Edits to a minibinder against orotate phosphoribosyltransferase

The target is orotate phosphoribosyltransferase.

Target sequence: MLARRAYRRGDFLLASGRRSEHYVNCKPVSLSGAGATLLAPLLLEQVNSGAQAVAGLTMGADPLVSCVAMAAGLEGRNLDALIVRKEPKGHGTGAWIEGPLPKPGARVTVLEDVVTTGSSCLKAVKRLQEAGYDVQEVVAVVDRQAGGQAALARAGLRLKALFRLEHISTPPERQP

Starting binder sequence: SPRRRRTMLRILRLAFLKALRLLAQAQARNGGNGEVTPEQLEDIGRRAMAYIRELMREAEEAARQ

Predicted complex (target, then binder):
Amino acid sequence: MLARRAYRRGDFLLASGRRSEHYVNCKPVSLSGAGATLLAPLLLEQVNSGAQAVAGLTMGADPLVSCVAMAAGLEGRNLDALIVRKEPKGHGTGAWIEGPLPKPGARVTVLEDVVTTGSSCLKAVKRLQEAGYDVQEVVAVVDRQAGGQAALARAGLRLKALFRLEHISTPPERQP
Amino acid sequence: SPRRRRTMLRILRLAFLKALRLLAQAQARNGGNGEVTPEQLEDIGRRAMAYIRELMREAEEAARQ
């Protein structure tokens, strides 16, 4: 239900105050040491092999870009982590980005923990493109199937999600 | 080898999915605002790790056939 809904009143308030039967907050697992250990190789597998960095909008993406860059380093791959700020630390387009800046034209993959409308990761994409980077894909842990794939496609971006909301909130086959 | 890597990634994916499903269930029981108790998190971790061990045993058994 949610496909499935065995809900109590008020269970699904979002920051907007709307119902949230499709709400997913994966941070308690994705920020755990065990969760990050499992997640990093899964995300890295989806990152384009030509990418020189992974990046994302602070703060949701910060742990993701760090653990993926570390996993890449353990495999001998040169893949750096970048953090896109919500507000600049000065003037110029590079003021929005923390980390070891690649040369202009470098391929950069955007990471996100949960994609809903796609607006958050699109902010990161725009800042990276303004800085001169080639951004063609977003890799997410969860696609909430709430318009984000279509919005990213309209911006010329491919969404690669490890999981879709329907696979998390839909009840499995009956338990034995 | 590419086959072993593919098997490992599949095991990790299934285990993480199980953890996410358990987390979503716990959050729904707690009011749906993203809350989860330390006891629930510990249980989720135990179940995910047990599942990994089960999947690894199954993969090792399949490789011997």

All structures and effects described here come from computational prediction, and none has been measured.

Step 1. R13A/F16N/N33F is applied to the starting design, which is the initial template. In the binder's first helix, R13 lies against target L42, L162 and F163 and hydrogen-bonds to the L162 backbone, while F16 sits among target V29, S30, G35, L38, L39 and F163. Binder N33, in the loop, grazes target Y23. The variant ranks far worse and is discarded. It cannot be placed reliably on the target. Losing a hydrogen bond and putting a small polar group into a hydrophobic site are both plausible causes, but the edits are not tested separately.

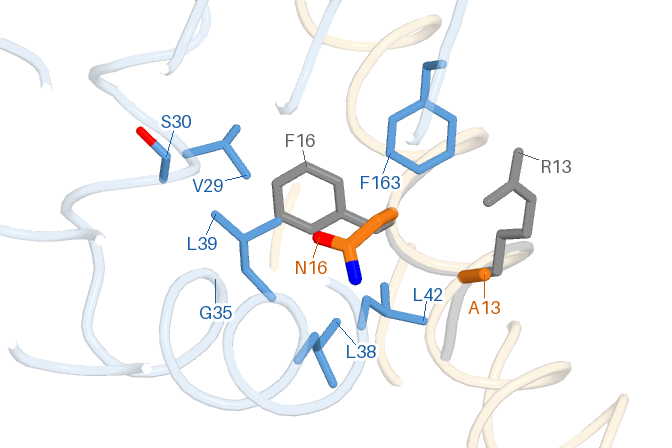
F16N and R13A, with the variant overlaid on the earlier pose near target V29, L38, L39, L42 and F163; old side chains are gray, new ones orange and target residues blue. Each close-up shows one of several predicted models, with close polar atoms joined by dashes; a bond that most other predictions lack is treated as absent in the text.

Step 2. G32E replaces a binder loop glycine that only brushes target F12 and Y23. Predicted binding is reduced, so the template stays. E32 finds no lasting partner, the binder moves somewhat, and its L20 loses contact with target C26. Glycine allows backbone angles that other residues disfavor, so the loop may depend on that freedom.

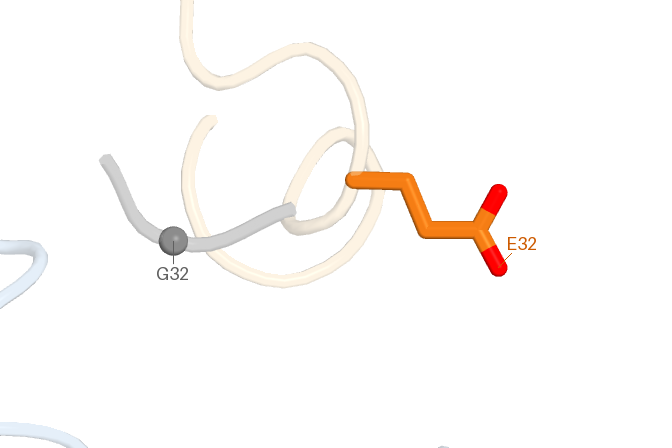
G32E, with the old binder overlaid on the new pose and no target residue near enough to show.

Step 3. L20I alters a first-helix leucine that rests on target C26, F163 and I168. This design scores far below the template and is dropped. I20 keeps F163 and I168 but misses C26, while binder F16 gains target V141. The two side chains are equal in size and similarly hydrophobic, which points to shape: isoleucine branches closer to the backbone and apparently cannot span the same site.

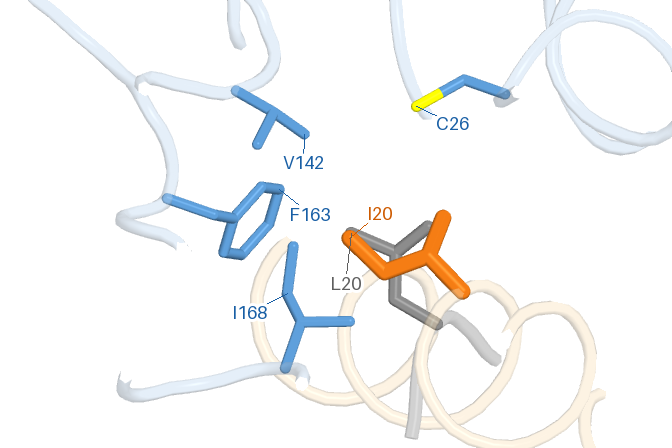
L20I beside target C26, V142, F163 and I168.

Step 4. L20I/L23M/V36I combines that edit with changes to binder L23, which covers target C26, P28 and V29 from the first helix, and binder V36, which meets P28 from the loop. The combination is predicted to destabilize the complex greatly and is not kept. The binder adopts another orientation, in which I20 retains only target I168 and neither M23 nor I36 holds a contact. L20I is already costly alone, so the share of the other edits is unknown.

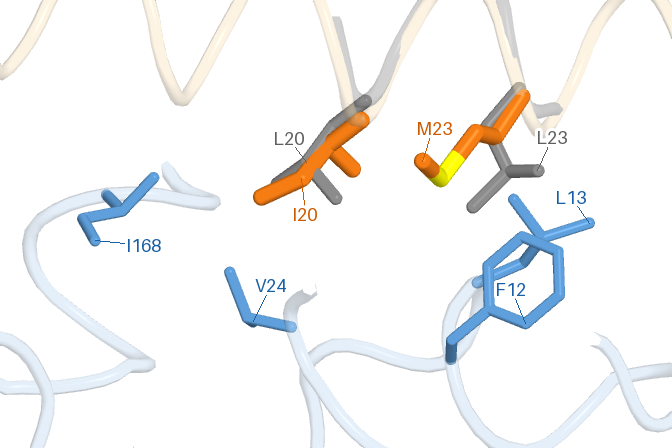
L23M and L20I, with the old binder overlaid on the new pose, near target F12, L13, V24 and I168.

Step 5. V36Y puts an aromatic ring in place of the binder loop valine that touches target P28. Predicted binding is sharply reduced, and the template is retained. No dependable model of the complex emerges, so there are no new contacts to inspect. Tyrosine may simply be too large for the space beside P28.

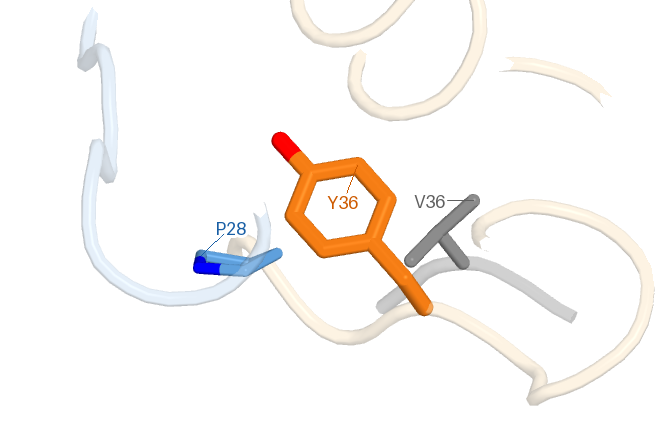
V36Y next to target P28.

Step 6. L23I changes the branching of the first-helix residue that covers target C26, P28 and V29. It ranks far worse and is set aside. The binder's placement becomes uncertain, which leaves the cause open. Branching next to the backbone may fit this surface poorly, and it is also less favorable within a helix.

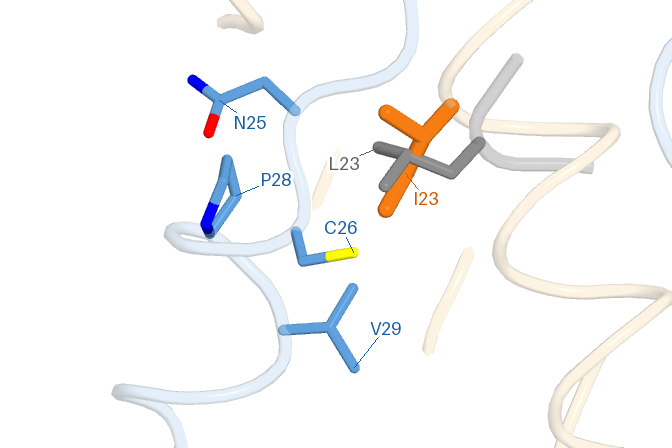
L23I beside target N25, C26, P28 and V29.

Step 7. I52K introduces a charge in the binder's second helix, where isoleucine leans on target L38. The edit is predicted to strengthen binding, and the variant becomes the template. K52 makes only light contact with L38, but the binder settles into a slightly different position: its A15 now meets target L38, F16 reaches V141, and M49 meets A34. No salt bridge appears, so the gain probably comes from this reseating and not from the charge pairing with the target.

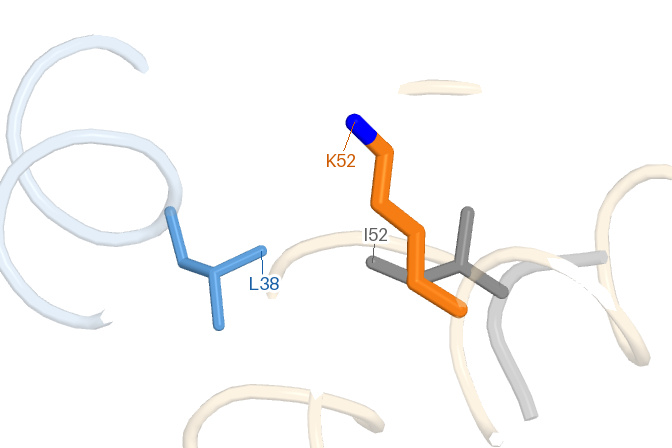
I52K next to target L38.

Step 8. R13L/Q25F/I44W makes three binder positions more hydrophobic. R13 contacts target L42 and F163 and hydrogen-bonds to the L162 backbone; Q25, also in the first helix, has no regular partner; and I44, in the second, skims target V29. The result scores far below the template, which remains the I52K design. Binder L13 keeps L42 and F163 but cannot form the side-chain hydrogen bond. F25 grazes target F12 and P171, and W44 lies against target V29, A34 and G35.

Elsewhere, binder Q27 and G34 gain contacts with target N25, and M49 with T37, while A15 loses target L38 and F16 loses G35 and V141. The missing hydrogen bond could be responsible, as could crowding of F16 by the tryptophan. Added hydrophobic contact is evidently not enough by itself.

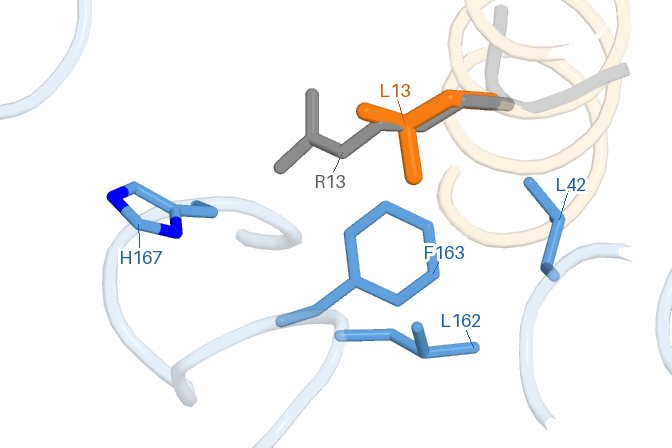
R13L beside target L42, L162, F163 and H167.

Step 9. G31L adds a side chain at a binder loop position with no persistent target contact. Predicted binding is essentially unchanged, and the edit is not adopted. L31 also fails to engage the target, which probably explains its neutrality. Not every glycine in this loop is sensitive to replacement.

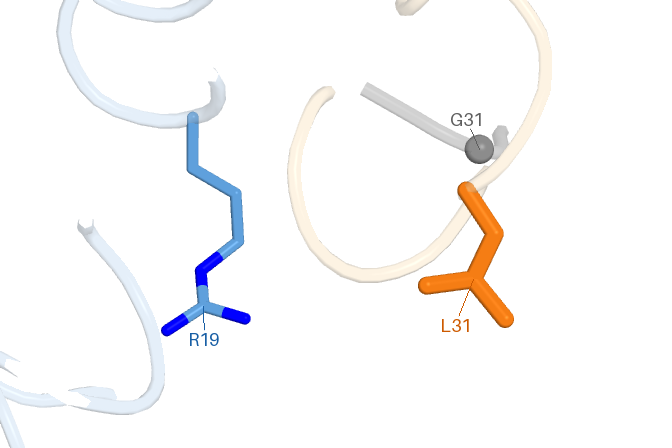
G31L with target R19 nearby.

Step 10. A15T enlarges a first-helix alanine that touches target L38. The variant ranks about level with the template, which stays in place. T15 keeps the L38 contact. Binder F16 gains target S30 but loses V141, A19 gains target V29, and M49 loses A34. These small exchanges appear to cancel out.

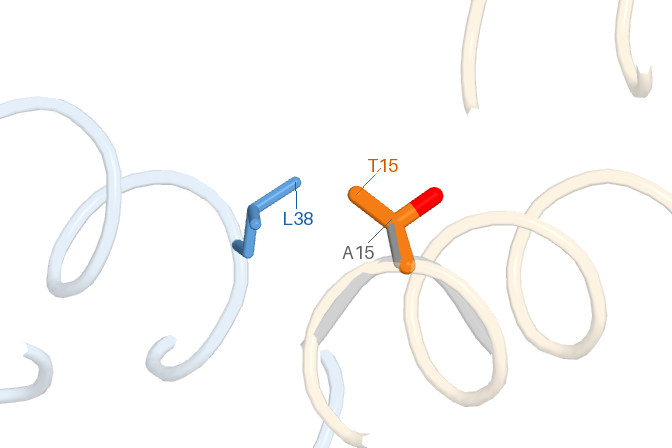
A15T next to target L38.

Step 11. A19I places a larger hydrophobic group in the first helix, where alanine just reaches target V29. There is no appreciable change in predicted binding, and alanine is kept. I19 fits against target V29 and L38, but binder L23, a helical turn away, loses target C26 and P28. The new contact may come at the expense of its neighbor's.

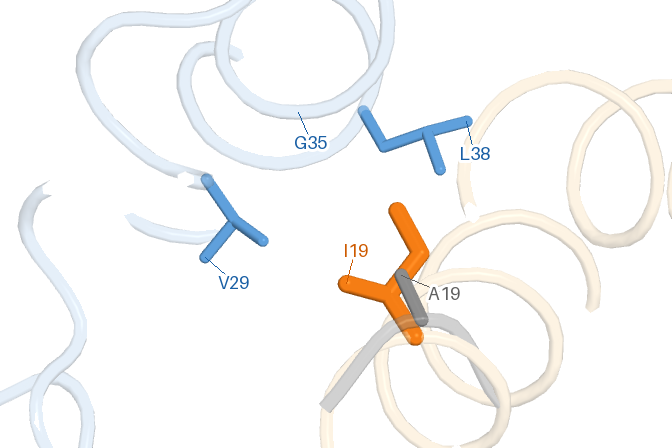
A19I beside target V29, G35 and L38.

Step 12. L23F offers a ring to target C26, P28 and V29, the patch covered by the binder's leucine. It scores about the same as the template and is not carried forward. F23 holds P28 and V29 but gives up C26, and with a small movement of the binder, its L20 picks up V29. Leucine and phenylalanine both branch farther from the backbone than isoleucine, which may explain the contrast with step 6, although the template has changed since then.

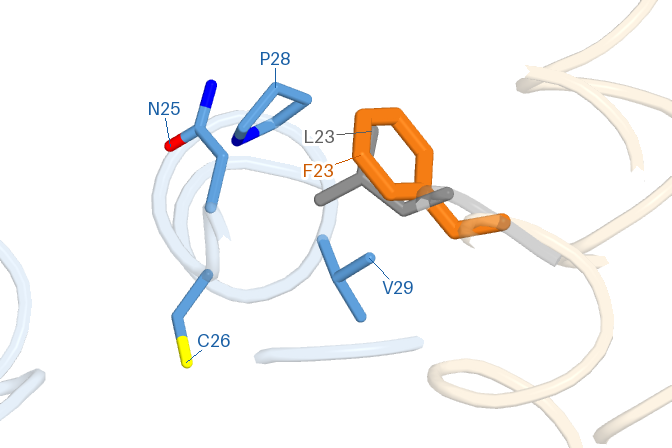
L23F beside target N25, C26, P28 and V29.

Step 13. K18Y/R29E/G45L edits binder K18 and R29, first-helix residues without stable target contacts, and G45, which lightly touches target A34 from the second helix. Predicted binding is improved, and all three edits enter the template. Y18 lies against target P172 and Q175, near the end of the chain, and L45 reaches target V29 and S32. E29 remains unengaged. Binder L22 and Q25 also gain target P172, and L12 gains L38.

Aromatic rings pair well with proline, and leucine both adds nonpolar surface and favors a helix more than glycine does. Either could contribute, but no variant separates the edits.

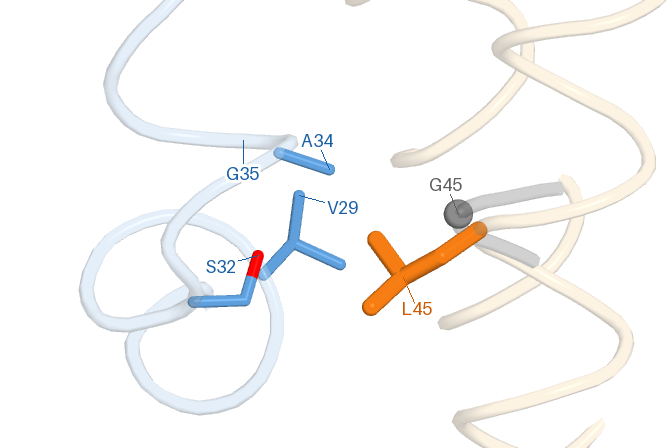
G45L beside target V29, S32, A34 and G35.

Step 14. L12Y swaps in an aromatic residue where the binder's first helix crosses target L38, P41 and L42. The design ranks neither clearly better nor clearly worse, so leucine stays. Y12 touches the same residues. Binder L9 gains target L42, F16 gains S30 and Y18 gains P176, while A15 loses L38. The site seems open enough to accept a ring without rewarding it.

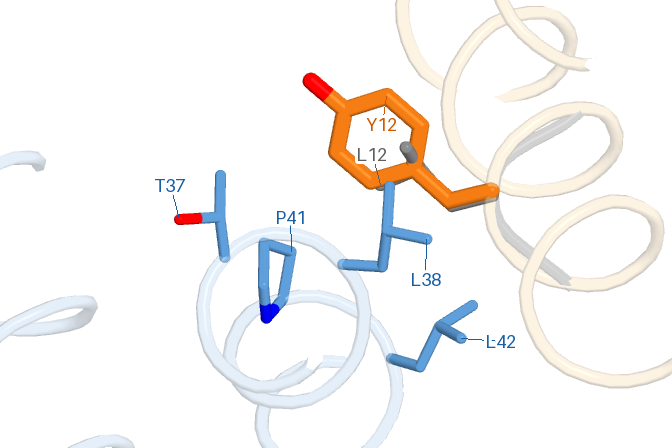
L12Y beside target T37, L38, P41 and L42.

Step 15. F16Y/L17A/R21I changes the middle of the binder's first helix. F16 sits among target V29, G35, L38, L39 and F163, and L17 touches F163 and H167. R21 hydrogen-bonds to the target's H167 backbone and runs along I168, T170 and P172. The edits are predicted to weaken binding severely and are rejected. The binder docks differently, with Y16 keeping only target L38, A17 only F163, and I21 touching F163 and I168. A hydroxyl in a hydrophobic site, a shortened side chain and a lost hydrogen bond may each play a part.

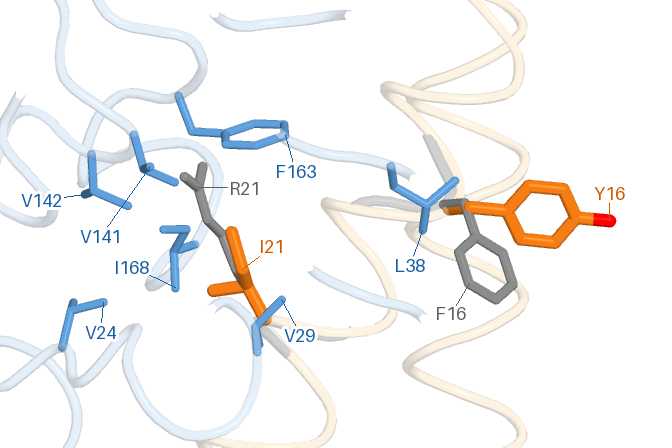
R21I and F16Y, with the old binder overlaid on the new pose, near target V29, L38, V141, F163 and I168.

The best design is the template from step 13, carrying K18Y/R29E/G45L/I52K. It ranks far better than the start, and its interface is predicted with confidence.

Final binder sequence: SPRRRRTMLRILRLAFLYALRLLAQAQAENGGNGEVTPEQLEDILRRAMAYKRELMREAEEAARQ

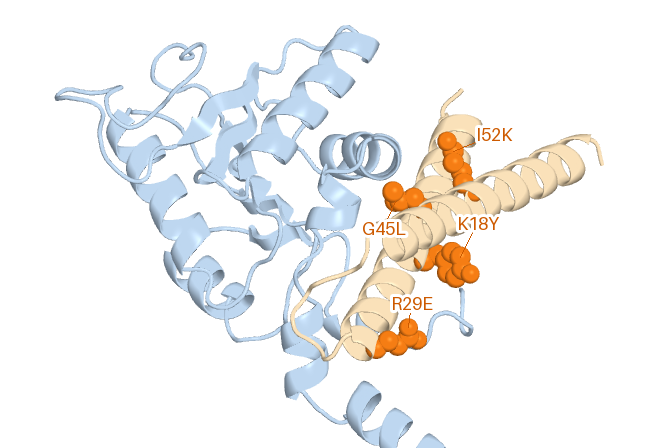
The final complex, with the target in pale blue, the binder in pale orange and side chains that differ from the start as orange spheres.

For this target, the predictions favor a helix that lays hydrophobic side chains over C26, P28, V29, L38, L42, F163 and I168. On the binder, that means phenylalanine at 16, leucine at 20, leucine or phenylalanine at 23, and leucine or tyrosine at 12. Binder R13 and R21 add hydrogen bonds to the target backbone at L162 and H167. Every variant replacing F16 or either arginine ranks far worse, though always with other edits present. Binder R5 forms salt bridges with target E45 and E75, but its importance is untested.

Around this core, the predictions favor lysine at binder position 52 and, as part of a joint change with E29, tyrosine at 18 toward target P172 and leucine at 45 toward target V29. The larger side chains tried at binder positions 15, 19 and 31 bring no predicted gain. The edits to avoid are isoleucine at 20 or 23, tyrosine at 36 and, less severely, glutamate in place of G32.